# Side-chain swaps in a minibinder against pantothenate synthetase

The target was pantothenate synthetase.

Target sequence: MRTLATIALDTAAANAAIKSGELTKVMSATLESLKPEAAYFGVRDGRRTAYIIFDMKSPAEMPPFFEPMFHVLEASVELQPVMNADDLRAGLEAYGHG

Starting binder sequence: GVEELIEEIDEEADEIIDEIDDDDDVSDEEFEDILDDFADAAIDLPGMPDRIRRLARQAARSYQFGRRLFGGIKPKTAVRAIRNRVRRALEAEQ

Here is the predicted structure of the unmutated complex.
Amino acid sequence: MRTLATIALDTAAANAAIKSGELTKVMSATLESLKPEAAYFGVRDGRRTAYIIFDMKSPAEMPPFFEPMFHVLEASVELQPVMNADDLRAGLEAYGHG
Amino acid sequence: GVEELIEEIDEEADEIIDEIDDDDDVSDEEFEDILDDFADAAIDLPGMPDRIRRLARQAARSYQFGRRLFGGIKPKTAVRAIRNRVRRALEAEQ
Repeated sequence: MRTLATIALDTAAANAAIKSGELTKVMSATLESLKPEAAYFGVRDGRRTAYIIFDMKSPAEMPPFFEPMFHVLEASVELQPVMNADDLRAGLEAYGHG
Repeated sequence: GVEELIEEIDEEADEIIDEIDDDDDVSDEEFEDILDDFADAAIDLPGMPDRIRRLARQAARSYQFGRRLFGGIKPKTAVRAIRNRVRRALEAEQ
């Protein structure tokens, strides 16, 4: 299921993890695990934020994907299903509006 | 065709990854150069659609910015991520 992860890092935890090198390790491991369809980086509400589109096959994938973000970076993680144009087309066809 | 472009992008990524000796000892400037080199190699493949050429450059810039903002992303991780982005876009052209 195509999913948007909005991952906002706690500022103090992120600063400490940059200094220790742990941010690089956790971020790279998470990116390797998620295998993003797309990733963008910015700032949201004053916090470093990653916006990642990925395929989540089961809710059981949540702890392996995000526990390191919670523990090391005290991250706020929001997950929501999203559609590309093909997903919307397929969904409307399945609904039967012709 | 598209299948050949997918094979070629996979090969270009593997070549660049194999040339990275120490994934942990790369400066921000070296990281940016690696991603620029990969994006250029992908863009220069014959028959690559212009939309996908722009997407490859944009993906490289996104990870270059992310590395500076977040204090690090490993070069091999970023190359694989860009390859996957381009590959998905090529698959959608079919």

All structures and binding effects described here were computed, and none was measured.

## 1. L69I/F70R

The binder mutant L69I/F70R was predicted to bind far worse than the starting design, which remained the parent sequence. In binder helix 3, L69 had rested against target F41, G42 and R48, while F70 had nestled among target L9, M27, F41 and R48 through A50. The mutant could not be placed reliably, plausibly because arginine brought a charge into a largely nonpolar pocket.

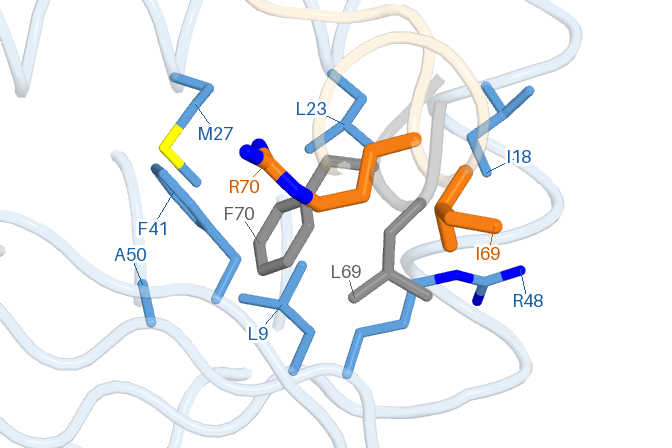
L69I/F70R overlaid on the parent's pose, with old side chains gray, new ones orange and target residues, including M27, F41 and R48, blue. In every panel, a dashed line is a polar contact in that particular model; the text goes by what most predictions agree on, which may be fewer bonds.

## 2. G72A

G72A was inferior to the parent sequence by the score. This binder loop glycine had only grazed target T24 and M27. Alanine met target L23 and M27 and made a backbone hydrogen bond to target S28. These added contacts did not explain the decline; the loop may have needed glycine's flexibility.

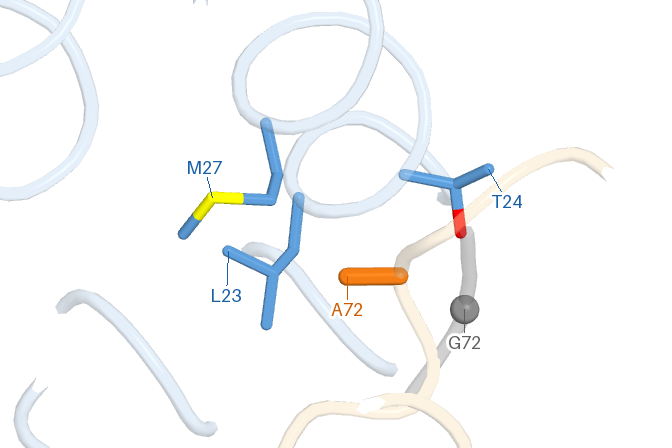
G72A beside target L23, T24 and M27.

## 3. F38M/R85T

F38M/R85T was predicted to bind better and became the parent sequence. In binder helix 4, R85 had leaned on target A38, whereas T85 hydrogen-bonded to the backbone of target E37. Binder position 38, in helix 2, made no lasting target contact either way. A short polar side chain may have suited the target's strand, but neither swap was tested alone.

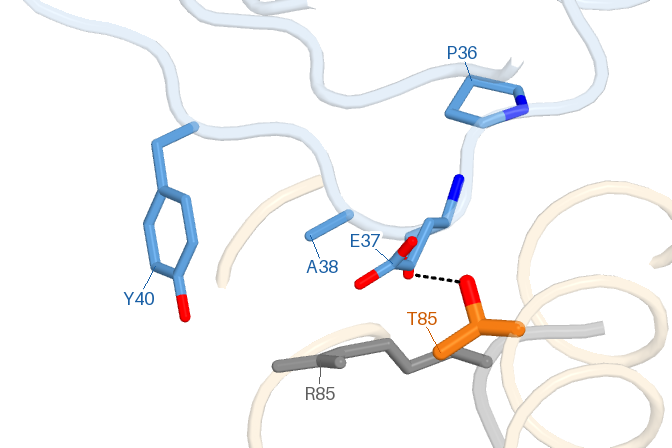
R85T with target P36, E37, A38 and Y40.

## 4. F70Y

Predicted binding worsened with F70Y. The binder's new hydroxyl hydrogen-bonded to the backbone of target T49 and A50, but the ring no longer packed against those residues or target L9. The polar bonds apparently did not repay the lost packing and the cost of burying a hydroxyl.

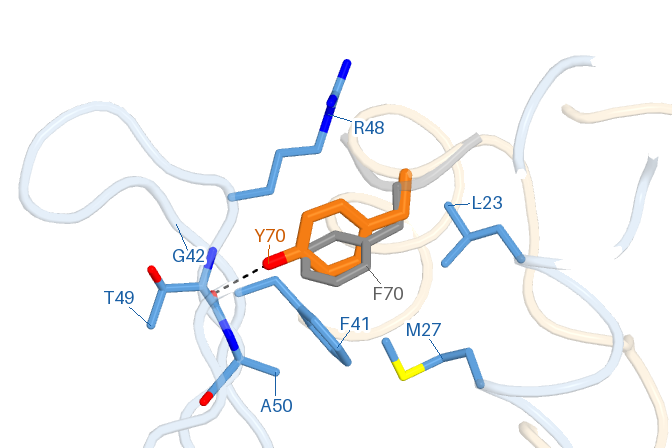
F70Y among target L23, M27, F41, T49 and A50.

## 5. L69E/G71D

By the score, L69E/G71D was far inferior. Binder E69 gave up leucine's contacts with target F41 and G42 and its backbone bond to target R48, while binder F70 lost target L23 and A50. In the binder loop, D71 gained a backbone bond to target T24, and I73 reached target F41. Adding charges beside the nonpolar pocket probably outweighed those gains.

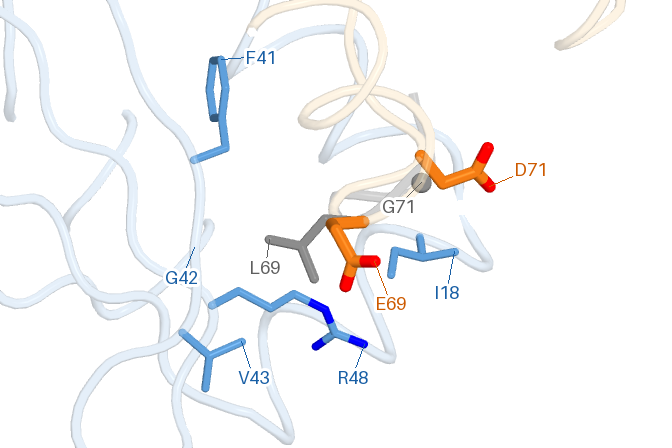
L69E/G71D near target I18, F41, G42 and R48.

## 6. K74D/N84R

The mutant K74D/N84R was predicted to bind worse. Binder D74 kept the loop's backbone hydrogen bond to target S28 but lost lysine's packing against target T24 and S28. In binder helix 4, N84 had only skimmed target K35 and P36, and arginine settled against that lysine. The shorter loop side chain may have been costly, though its effect was not isolated.

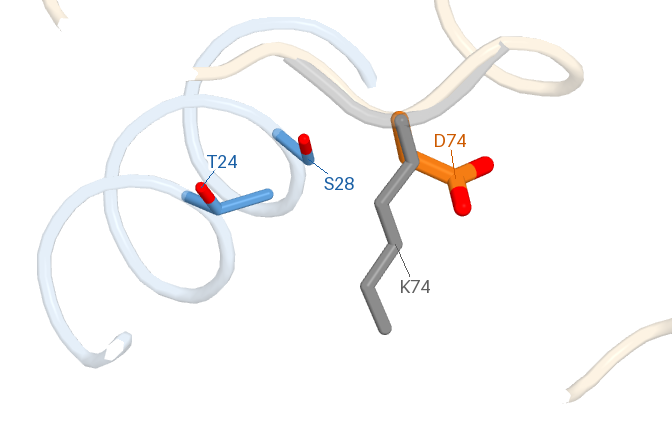
K74D facing target T24 and S28.

## 7. Q58D/N84R

Q58D/N84R proved inferior by the score. Binder position 58 lost its faint contact with target Y40, and binder R84 again met target K35. Elsewhere, binder Y63 left target L31 and binder I73 gained target F41. Both mutants carrying N84R had declined, which cast suspicion on placing arginine beside a target lysine without establishing the cause.

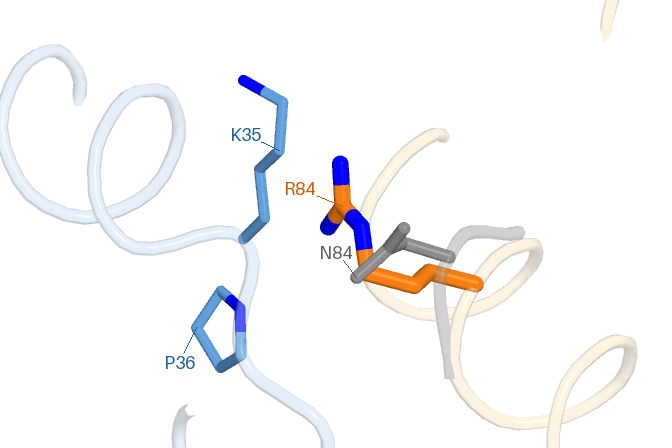
N84R next to target K35 and P36.

## 8. F70P/R80L

With F70P/R80L, the design was predicted to bind far worse, and no dependable bound arrangement emerged. The swaps removed both the binder's pocket-filling ring and its salt bridge from R80 to target E32. Proline may also have distorted binder helix 3.

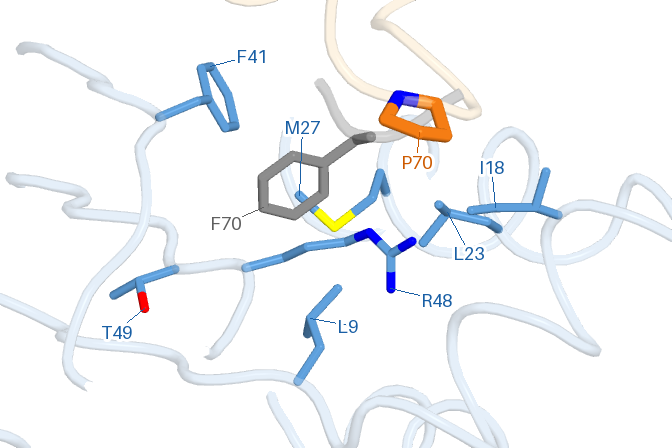
F70P with target L9, L23, M27, F41 and R48.

## 9. T77L

The single swap T77L was far inferior by the score. Like threonine, leucine in binder helix 4 lay against target S28, L31 and E32, but it could not keep the hydrogen bond to that glutamate. Binder Y63 also lost target L31. New contacts, from binder I73 to target F41 and a salt bridge from binder R88 to target E37, did not compensate. Threonine's hydroxyl, its small size or both seemed important.

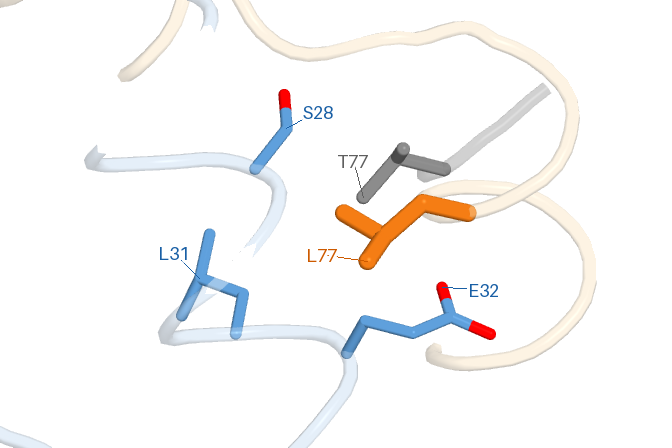
T77L against target S28, L31 and E32.

## 10. T77Y/N84Y

T77Y/N84Y was predicted to bind much worse than the parent sequence. Binder Y77 still touched target S28 and E32, but lost the hydrogen bond to the latter and the contact with target L31. Binder Y84 rested on target K35. Given T77L, the bulkier residue at binder position 77 was the likelier cause, and a hydroxyl on a long ring seemed no substitute for threonine's.

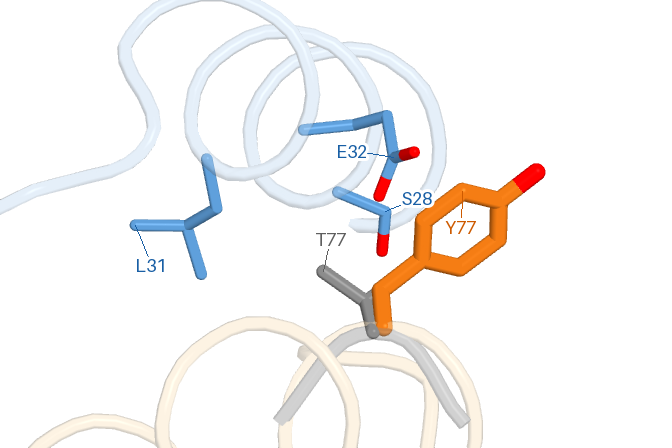
T77Y alongside target S28, L31 and E32.

## 11. Y63Q/P75A

The score placed Y63Q/P75A far below the parent sequence. Binder Y63 had spanned target L31, A39 and F41, linking a helix and a strand, whereas binder P75 had made no persistent target contact. The mutant's placement was uncertain. Losing the aromatic ring was a plausible reason, although proline may have helped shape the start of binder helix 4.

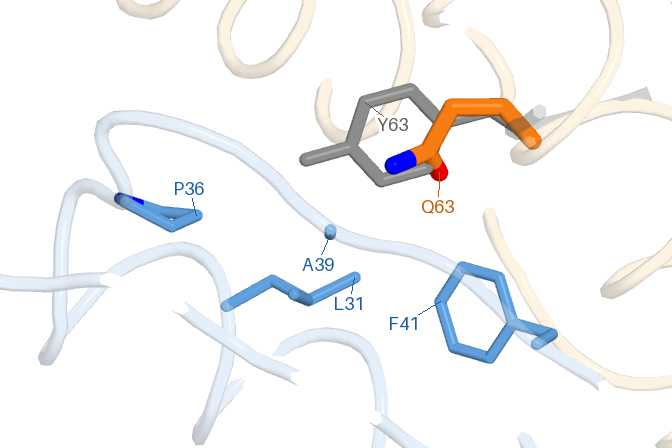
Y63Q near target L31, P36, A39 and F41.

## 12. S62T

S62T was predicted to bind far worse. Serine in binder helix 3 had hydrogen-bonded to the backbone of target A39; threonine lost that bond and pressed against target Y40 and F41 instead. Its extra methyl group probably kept the hydroxyl from lining up with the strand.

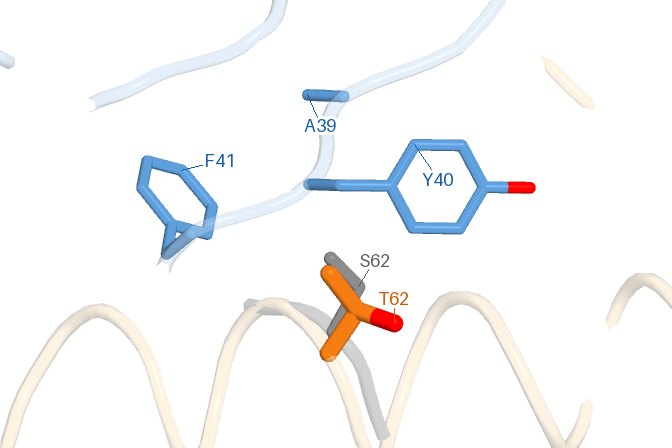
S62T beside target A39, Y40 and F41.

## 13. N84W

N84W was superior by the score and joined F38M/R85T in the parent sequence. Where the binder's asparagine had hardly reached target K35 and P36, tryptophan covered both and extended to target L31 and E32. Arginine and tyrosine there had engaged only target K35, so the broad indole ring likely helped by spanning the target's helix and adjoining loop.

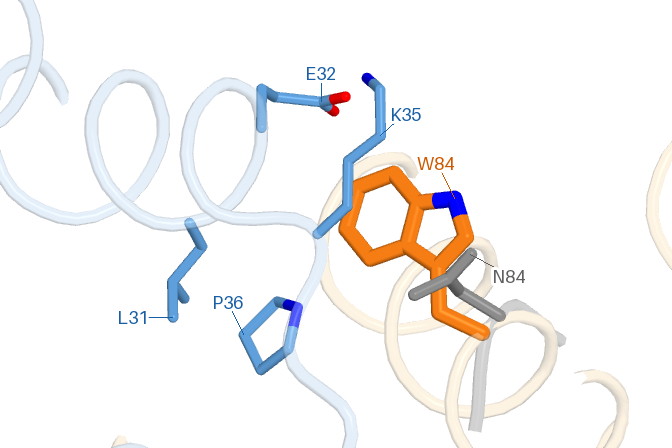
N84W with target L31, E32, K35 and P36.

## 14. Y63M

Y63M was predicted to bind worse than the new parent sequence. Binder M63 retained target F41 but lost target L31 and A39, while binder I73 picked up target F41. As Y63Q had suggested, this position appeared to need a ring's breadth, which a flexible nonpolar chain did not supply.

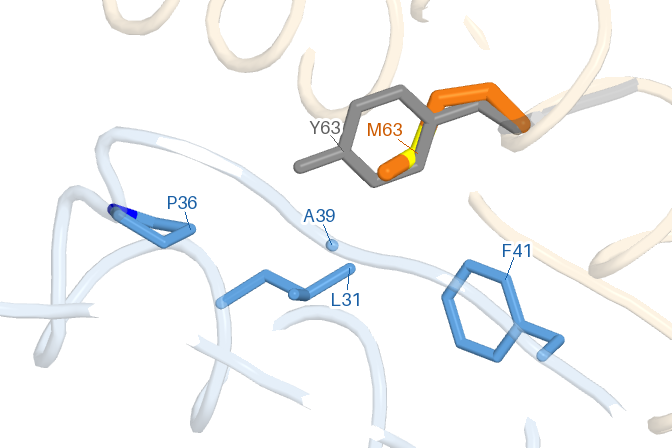
Y63M among target L31, P36, A39 and F41.

## 15. K74P/P75A

K74P/P75A came out inferior by the score. Binder P74 touched target T24 and S28 but lost the backbone bond to the latter, consistent with proline's missing amide hydrogen. Binder A75 stayed clear of the target. Binder G72 and T77 gained hydrogen bonds to target T24 and S28, respectively, while binder I73 and T77 lost packing against target L31 and S28. Moving the proline may have reshaped the loop unfavorably.

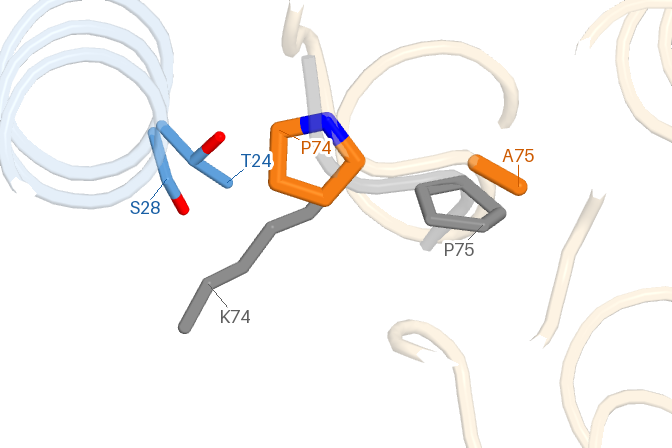
K74P/P75A near target T24 and S28.

## 16. R88K

R88K left predicted binding about the same and was not carried forward. Both side chains in binder helix 4 lay against target E37, suggesting that either long, positive residue suited this acidic neighbor.

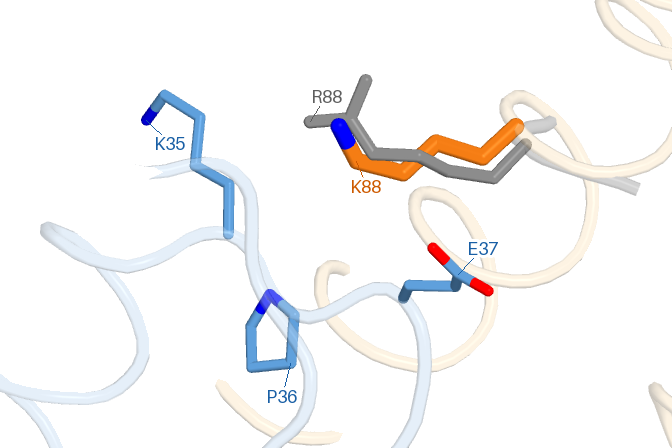
R88K beside target K35, P36 and E37.

## The resulting design

The best design overall was F38M/N84W/R85T. It was predicted to bind far better than the starting binder, and its interface was modelled with confidence.

Final binder sequence: GVEELIEEIDEEADEIIDEIDDDDDVSDEEFEDILDDMADAAIDLPGMPDRIRRLARQAARSYQFGRRLFGGIKPKTAVRAIRWTVRRALEAEQ

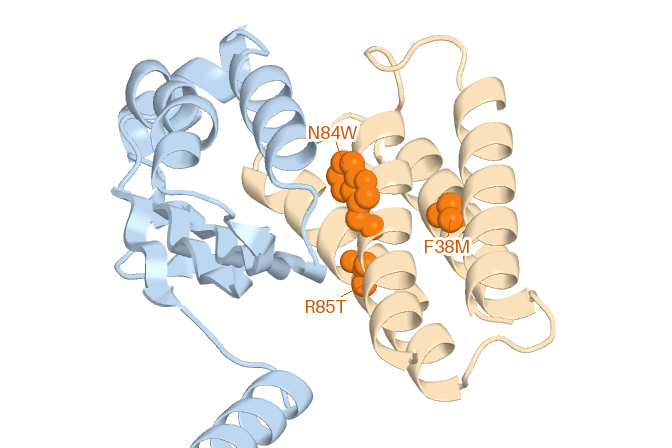
The final complex, with the target pale blue, the binder pale orange and the F38M/N84W/R85T side chains as orange spheres.

## What this target wanted from a binder

The predictions favored a nonpolar core on binder helix 3: F70 in the pocket lined by target L9, L23, M27 and F41, with binder L69 and F65 nearby and the ring of binder Y63 reaching target L31. On binder helix 4, they favored the broad W84 across the target's helix and loop.

Around this core, the preferred binder residues were small and polar: S62 bonding to the backbone of target A39, and T77 to target E32. Binder T85 bonded to the backbone of target E37, though its benefit was seen only alongside F38M. Binder R80 kept a salt bridge to target E32, and binder position 88 accepted arginine or lysine. The binder loop fared best with G72 and K74 intact.

The predictions disfavored enlarging binder positions 62 or 77, removing the ring at 63 and adding a hydroxyl at 70. Paired swaps also argued against charges at binder positions 69 to 71 and proline at 70 or 74. Extra contacts alone were a poor guide: the clearest predicted gain came from filling a scarcely used site while leaving the established anchors in place.